Client: My target is a UPF0033 domain-containing protein from Gammaproteobacteria: MKILDFTSFRCPIPLVQTKLFVKNAKMGTRCQILLSDPGSIQDVPQILKKMGHLVEIQTNGAESPVVLNVEIYGLRNN

The starting antibody Fv, numbered sequentially along each chain, is: VH: DVKLVESGGGLVKPGGSLKLSCAASGFTFSDYSMSWVRQTPEKRLEWVAIILDIDDIKYYSDSVKGRFTISRDNAKNTLYLQMSSLKSEDTAMYYCTRASVLDGRTLTLDYWGQGTSVTVSS VL: DIQMTQSPASLSASVGETVTITCRASGNILNLLAWYQQKQGKSPQLLVYNANNLADGVPSRFSGSGSGTQYSLKINSLQPEDFGSYYCQHLYEAPATFGGGTKLEIK

Folding the sequences together gives this model.
């Protein structure tokens, strides 16, 4: 399982990098995405869900970093 | 060839409004984030706004937030900047730029238009 | 916000010389830095991205280097077409701020 650690990055980088990973990932790929930037914490899960991927937020309360458990669904480009 | 052509600049009084346009060609417009950068009379470059190719997510510099709106029409291959409540500090050459992930790292402004001039003066 | 301090503000040099322009970031930008060239009366053009990668069509006499908070653009064996202004920009976060610029003039 791949870990995408974006805790050192701020928006828009985590979103841009998430899109690149998803574009190249096979259906059924699982990953964790680690986020600390408030803008990225709001946008990354929302965009992944809108794209049709499974997203589970692992954290309770105000803990940082936020951990997303993600499973990739849908078509991808080569 | 990538081509970006800005228009809509002009002279406007403080408090006024202008809408800038950028016609894009030579690439699949909807696949790229797009940005506005301005150059002041003192030749300083200032980033203004970016609109992502992902769900049209937008970011603005603090100096324009609440006054400017970046938008795009992918069917017309056109980027826009709606400017309102203009101040003398907004006087600049406004450049349309394409934002590209060149080596899988971050968005870089790889192509720039020729610019359109905005003058805010009494 | 990350501040970019670019130096020198102006520089005079002769054709054939080697020059170095520097940028300092107020925080670590993880090599997410671009250099742009602006010739008199023209718009900026990308020279270097990710601190050390040349954009397509840029001559090999240009090179970028640096890490963390300190970055440099080196121009070996200056040519007449290299005179103009140079800007760095961090691309670590929005807002993606620019350095103040360096005007490179012929001596």
């Amino acid at each position: 399982m791949k870990i995408l650690d974006f805790t050192s990055f701020r928006c828009p980088i985590p979103l841009v990098q998430t899109k690149l990973f998803v574009k190249n990932a096979k259906m059924g790929t699982r990953c964790q995405i680690l986020l600390s930037d408030p803008g990225s914490i709001q946008d990354v899960p929302q965009i992944l869900k809108k794209m049709g991927h499974l997203v589970e937020i692992q954290t309770n309360g105000a803990e940082s970093p936020v951990v997303l458990n993600v499973e990739i669904y849908g078509l991808r480009n080569n | 060839d990538v081509k970006l052509v800005e228009s809509g600049g002009g002279l406007v009084k403080p408090g006024g409004s202008l809408k800038l346009s950028c016609a894009a060609s030579g690439f699949t417009f909807s696949d790229y984030s797009m940005s506005w950068v301005r150059q002041t009379p003192e030749k300083r470059l200032e980033w203004v706004a970016i609109i992502l190719d992902i769900d049209d997510i937008k970011y603005y510099s603090d100096s324009v937030k609440g006054r400017f709106t970046i938008s795009r029409d992918n069917a017309k291959n056109t980027l826009y900047l709606q400017m309102s409540s203009l101040k003398s500090e907004d006087t600049a050459m406004y450049y349309c730029t394409r934002a590209s992930v060149l080596d899988g790292r971050t968005l870089t402004l790889d192509y720039w238009g020729q610019g359109t001039s905005v003058t805010v003066s009494s | 916000d990350i501040q970019m301090t670019q130096s020198p503000a102006s520089l005079s040099a002769s054709v054939g010389e080697t020059v170095t322009i520097t940028c300092r970031a107020s925080g670590n930008i993880l090599n997410l830095l671009a250099w742009y060239q602006q010739k008199q009366g023209k718009s900026p053009q990308l020279l270097v991205y990710n601190a050390n990668n040349l954009a397509d069509g840029v001559p090999s006499r240009f090179s970028g280097s640096g890490s963390g908070t300190q970055y440099s653009l080196k121009i070996n064996s200056l040519q007449p077409e290299d005179f103009g202004s140079y800007y760095c920009q961090h691309l670590y976060e929005a807002p993606a701020t620019f350095g103040g610029g360096t005007k490179l003039e012929i001596k």

Consultant: The structures and binding effects here are model predictions, so experiments might show something different.

Client: What does heavy Val101→Met do? This CDR-H3 valine rests against target Leu20.

Consultant: It is predicted to stabilize the complex. Methionine lies against target Val16 and Gln17 instead, and heavy Ile54 gains contact with Val16. A longer, flexible side chain probably fits this helical surface better. This mutant becomes the parent sequence.

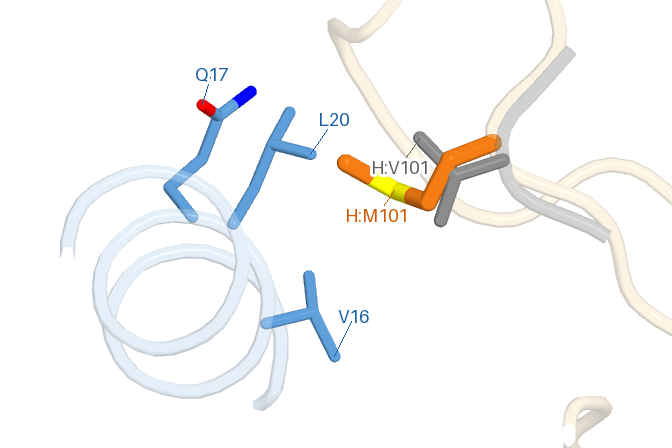
Heavy Val101→Met near target Val16, Gln17 and Leu20, with the old side chain gray, the new one orange and target residues blue. Dashes in these pictures mark polar contacts in a single prediction; the text goes by what most predictions agree on, which may be fewer bonds.

Client: How about heavy Ile57→Leu and Leu107→Trp with light Glu93→Tyr? The old residues touch target Ile47, Val16 and Arg10 respectively, the last through a salt bridge.

Consultant: The combination is predicted to be severely damaging, and no reliable binding arrangement emerges. Tyrosine lacks the charge to pair with Arg10, and tryptophan may be too bulky, but their effects cannot be separated.

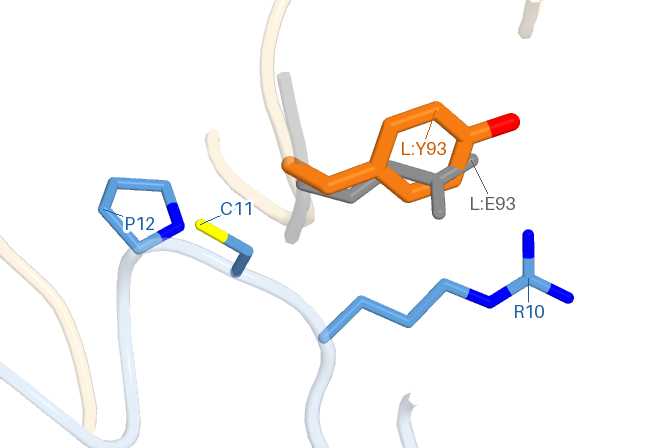
Light Glu93→Tyr beside target Arg10, Cys11 and Pro12.

Client: And heavy Arg105→Lys with light Tyr92→Ser? The arginine has a backbone hydrogen bond with target Gln17. The tyrosine, in CDR-L3, hydrogen-bonds to the backbone of target Ser8 and leans on Arg10.

Consultant: This pair is predicted to be advantageous, so both join the parent sequence. Lysine keeps the Gln17 bond, while serine only grazes target Arg10 and Ile13. The contacts do not explain the gain.

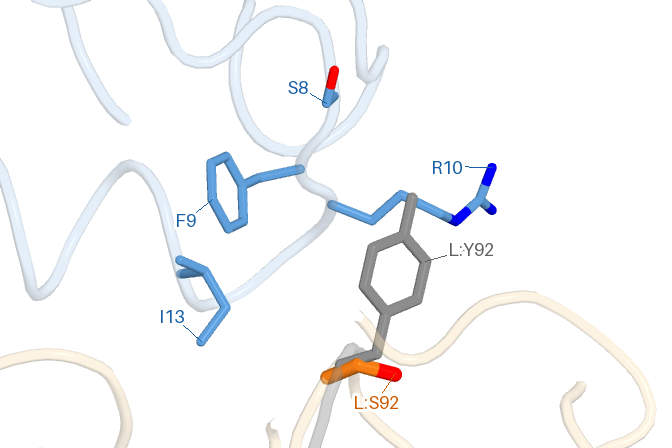
Light Tyr92→Ser with target Ser8, Phe9, Arg10 and Ile13.

Client: What about heavy Asp55→Gly in CDR-H2? The aspartate sits against target Ile47 and Lys50, forming a salt bridge with the lysine.

Consultant: That is predicted to destabilize the complex. Glycine makes no lasting contact, and heavy Ile54 loses target Leu15, Lys19 and Ile47. Heavy Leu52 reaches target Leu15 and Val16, and heavy Asp56 pairs with Lys19, but these apparently do not compensate. The aspartate may both supply charge and hold the loop in place.

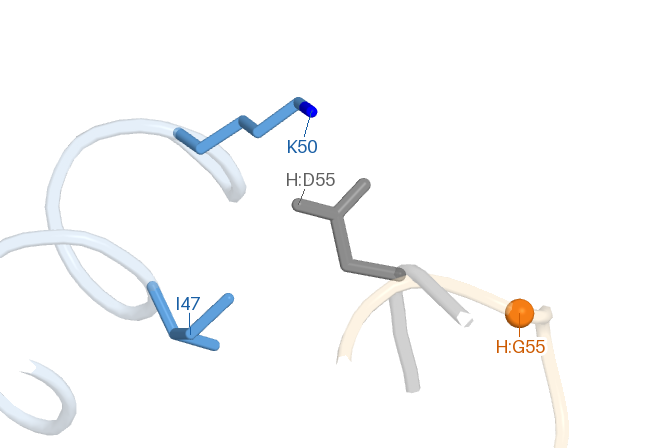
Heavy Asp55→Gly next to target Ile47 and Lys50.

Client: Suppose I combine heavy Asp53→Arg and Ile54→Leu. The aspartate forms a salt bridge with target Lys19, and the isoleucine nestles among target Leu15, Lys19 and Ile47.

Consultant: Expect a strongly destabilized complex, with no dependable placement of the antibody. Putting a positive charge opposite Lys19 is a plausible cause, though leucine's different branching could contribute.

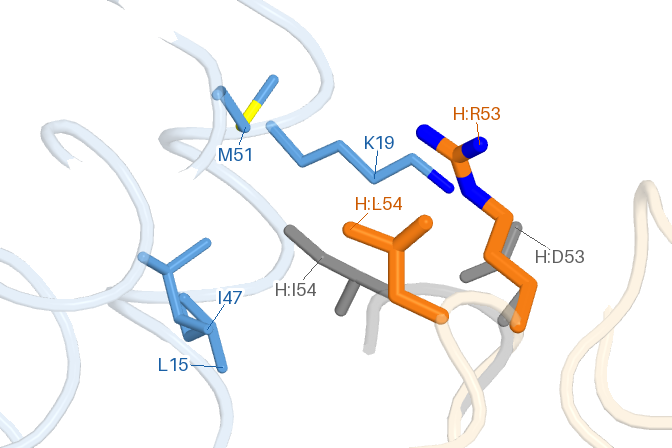
Heavy Ile54→Leu and Asp53→Arg, overlaid on the parent sequence's pose, with target Leu15, Lys19, Ile47 and Met51.

Client: How does heavy Tyr59→Phe fare with light Ser92→Asn? The tyrosine covers target Cys11 and Pro12, and the serine skims target Arg10 and Ile13.

Consultant: Together they are predicted to be damaging. Phenylalanine keeps the tyrosine's contacts, and asparagine brushes target Arg10, Cys11 and Ile13. Heavy Leu52 even gains target Pro12, and heavy Asp53 a backbone hydrogen bond with target Lys19, so the contacts leave the decline unexplained.

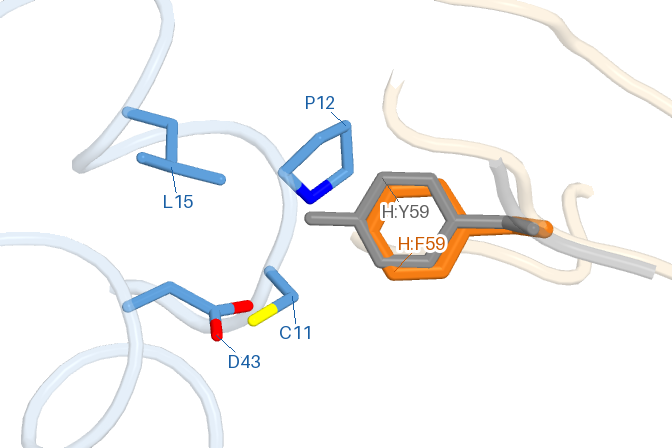
Heavy Tyr59→Phe among target Cys11, Pro12, Leu15 and Asp43.

Client: What if heavy Ile54→Gln accompanies light Ser92→Glu? That replaces the contacts with target Leu15, Lys19 and Ile47, and the faint ones with Arg10 and Ile13.

Consultant: The mutant is predicted to destabilize the complex greatly. Glutamate settles against Arg10, but glutamine finds no stable partner. Heavy Asp55 trades target Lys50 for Lys19, while heavy Leu52 gains Leu15 and heavy Asp53 a backbone bond with Lys19. A polar amide probably suits this largely hydrophobic patch poorly, although the glutamate may share the blame.

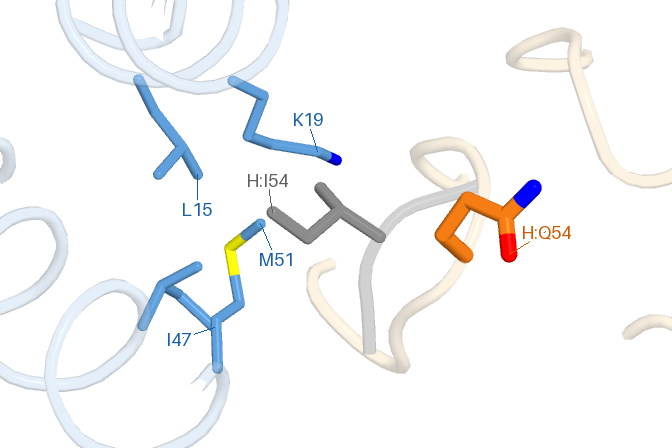
Heavy Ile54→Gln facing target Leu15, Lys19, Ile47 and Met51.

Client: Consider heavy Ile54→Phe with light Leu32→Phe and Ser92→Gly. Ile54 and Ser92 sit as before, and Leu32, in CDR-L1, just reaches target Phe9 and Ile13.

Consultant: These are predicted to be highly damaging, leaving the binding geometry uncertain. Every mutant replacing heavy Ile54 so far has fared badly, suggesting that its shape matters, but each carried other substitutions too.

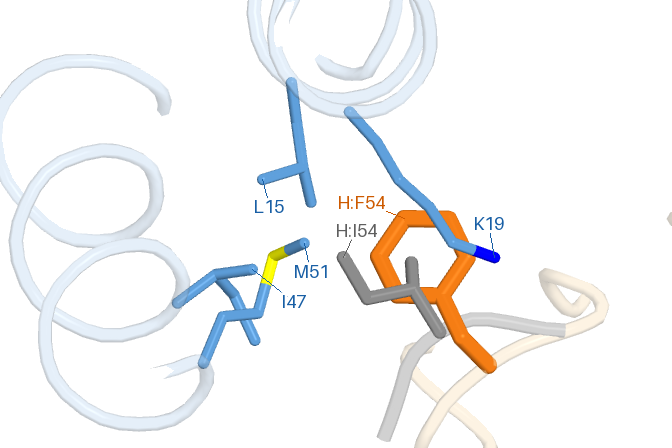
Heavy Ile54→Phe with target Leu15, Lys19, Ile47 and Met51.

Client: What happens with heavy Leu107→Gln and light Leu91→Lys? The heavy leucine presses on target Val16, and the light one has marginal contact with target Ile13.

Consultant: The pair is predicted to destabilize the complex sharply, and the antibody docks differently. Glutamine meets target Lys50 and lysine meets target Tyr73, each hydrogen-bonding to its partner's backbone. Polar side chains likely undermine the original hydrophobic fit.

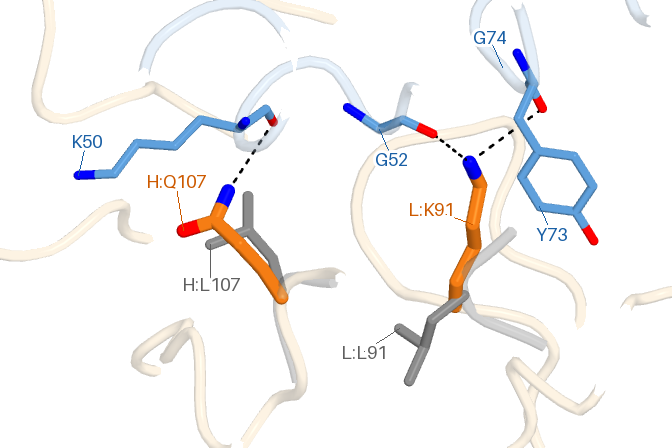
Light Leu91→Lys and heavy Leu107→Gln, with the parent sequence overlaid on the mutant's pose, near target Lys50, Gly52, Tyr73 and Gly74.

Client: And those same leucines changed by heavy Leu107→Val and light Leu91→Thr, plus light Ala94→Asn? The alanine shares a backbone-to-backbone hydrogen bond with target Cys11.

Consultant: This set is predicted to be damaging. Asparagine keeps that bond and adds target Pro12, and threonine stays at the edge of target Ile13. Valine, however, scarcely reaches target Val16, so its shorter side chain may be the cost.

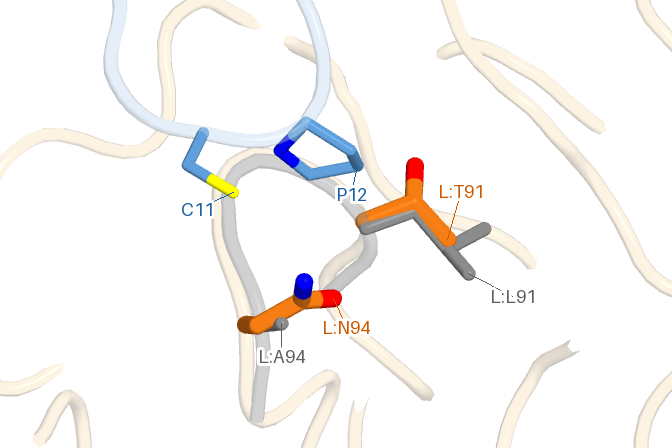
Light Ala94→Asn and Leu91→Thr, shown with target Cys11 and Pro12.

Client: What of heavy Ile57→Ala and Tyr59→Met with light Ser92→Asn? Ile57 contacts target Ile47, Tyr59 covers target Cys11 and Pro12, and Ser92 skims target Arg10 and Ile13.

Consultant: A large destabilization is predicted, without a trustworthy model of the complex. Shortening the isoleucine and removing the ring could strip packing from CDR-H2, though no single substitution is isolated.

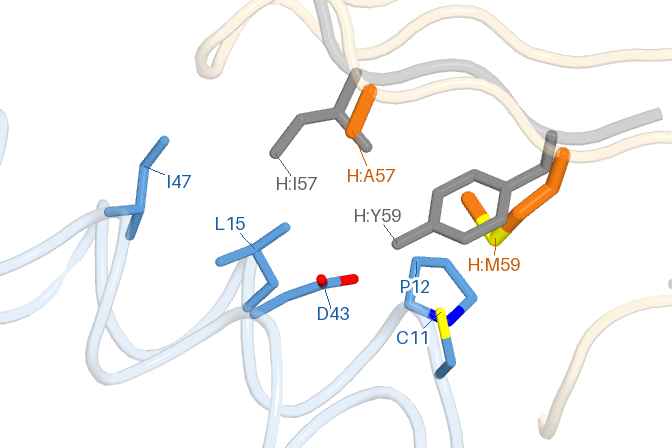
Heavy Tyr59→Met and Ile57→Ala near target Cys11, Pro12, Leu15, Asp43 and Ile47.

Client: How about heavy Thr108→Ile with light Asn31→Gly and Leu32→Phe? The first two have no persistent target contact, and Leu32 grazes target Phe9 and Ile13.

Consultant: They are predicted to stabilize the complex, and all enter the parent sequence. Phenylalanine fits against Phe9 and Ile13, and heavy Met101 firms up its contact with target Gln17. Isoleucine and glycine stay clear of the target. The ring plausibly fills a hydrophobic gap, but it also appeared in the damaging mutant with heavy Phe54, so context matters.

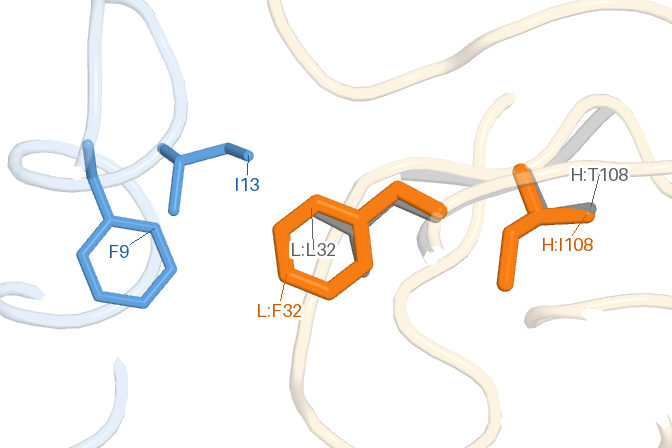
Light Leu32→Phe and heavy Thr108→Ile, with target Phe9 and Ile13.

Client: What about heavy Met101→Val and Lys105→Ala with light Ser92→Tyr? Met101 lies on target Val16 and Gln17, Lys105 has the backbone bond with Gln17, and Ser92 skims target Arg10 and Ile13.

Consultant: That is predicted to be very damaging, and no convincing docked structure results. It reverses substitutions from two favorable mutants. Losing methionine's reach probably contributes, since it helped on its own.

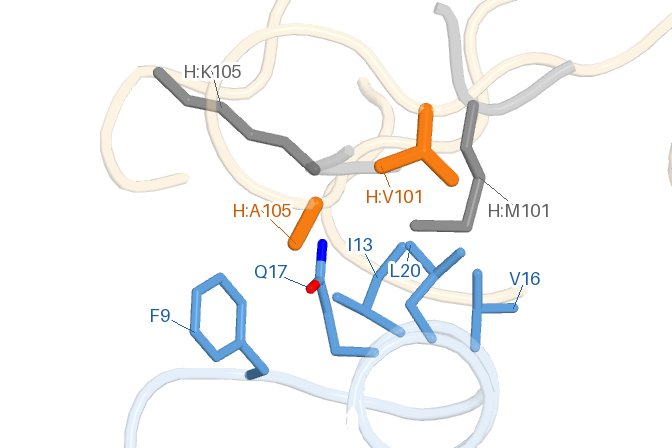
Heavy Met101→Val and Lys105→Ala, with target Phe9, Ile13, Val16, Gln17 and Leu20.

Client: Suppose heavy Tyr59→Phe comes with heavy Thr106→Ser and light Leu91→His. Tyr59 covers target Cys11 and Pro12, Thr106 rests on target Ile13, and Leu91 only brushes it.

Consultant: The prediction is that they are advantageous, and all are carried into the parent sequence. Each keeps its predecessor's contacts, while heavy Ile57 gains target Leu15 and light Leu30 gains target Ser8. The interface may settle more snugly. Phe59 was also in a damaging mutant, so it cannot take the credit alone.

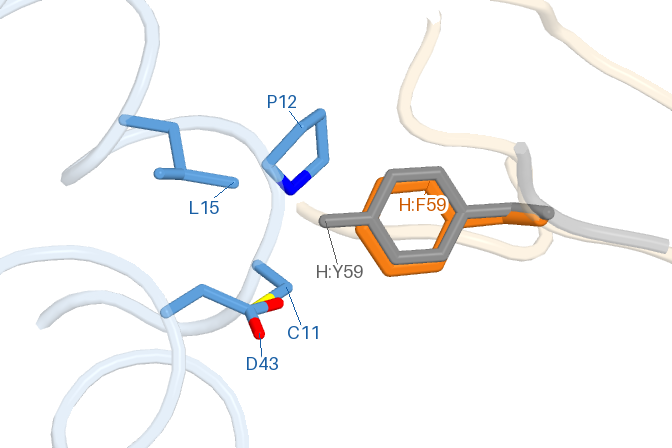
Heavy Tyr59→Phe beside target Cys11, Pro12, Leu15 and Asp43.

Client: And heavy Phe59→Leu with light Phe32→Tyr? The heavy ring covers target Cys11 and Pro12, and the light ring meets target Phe9 and Ile13.

Consultant: These are predicted to destabilize the complex substantially. Both keep their partners, but heavy Asp53 loses its backbone bond with target Lys19, heavy Met101 loses target Gln17, and light Leu30 loses target Ser8. The smaller leucine or the added hydroxyl may shift the whole fit.

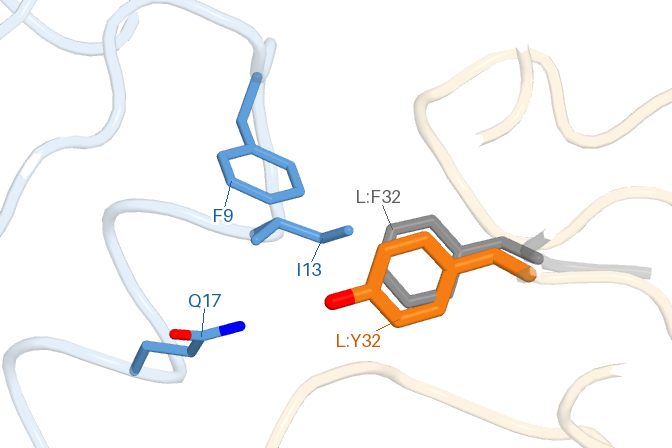
Light Phe32→Tyr near target Phe9, Ile13 and Gln17.

Client: Which design comes out best overall?

Consultant: The parent sequence as it now stands, which is predicted to be far better than the start, with a confidently modelled interface. It carries heavy Phe59, Met101, Lys105, Ser106 and Ile108, and light Gly31, Phe32, His91 and Ser92.

Its sequence is: VH: DVKLVESGGGLVKPGGSLKLSCAASGFTFSDYSMSWVRQTPEKRLEWVAIILDIDDIKFYSDSVKGRFTISRDNAKNTLYLQMSSLKSEDTAMYYCTRASMLDGKSLILDYWGQGTSVTVSS VL: DIQMTQSPASLSASVGETVTITCRASGNILGFLAWYQQKQGKSPQLLVYNANNLADGVPSRFSGSGSGTQYSLKINSLQPEDFGSYYCQHHSEAPATFGGGTKLEIK

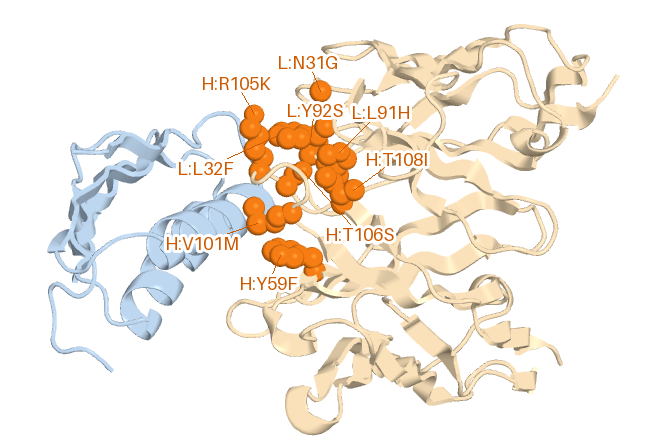
The whole final complex, with the target pale blue, the binder pale orange and side chains that differ from the start as orange spheres.

Client: So what does this target want from a binder?

Consultant: The predictions favor hydrophobic packing on its helices, flanked by acidic residues. Heavy Leu52, Ile54 and Ile57 together cover target Pro12, Leu15, Lys19 and Ile47, while the long side chains of heavy Met101 and Leu107 reach target Val16. Rings suit heavy 59, over target Cys11 and Pro12, and light 32, against target Phe9 and Ile13.

Heavy Asp53, heavy Asp55 and light Glu93 pair with target Lys19, Lys50 and Arg10 respectively. The hydrogen bonds from heavy 105 to target Gln17 and light 94 to target Cys11 involve backbone and can survive a change of side chain.

The predictions argue against removing or reversing those negative charges, replacing heavy Ile54 or Leu107, shortening heavy Met101, or giving up the ring at heavy 59. Only heavy Val101→Met and Asp55→Gly appear alone, so the other preferences are inferred from combinations.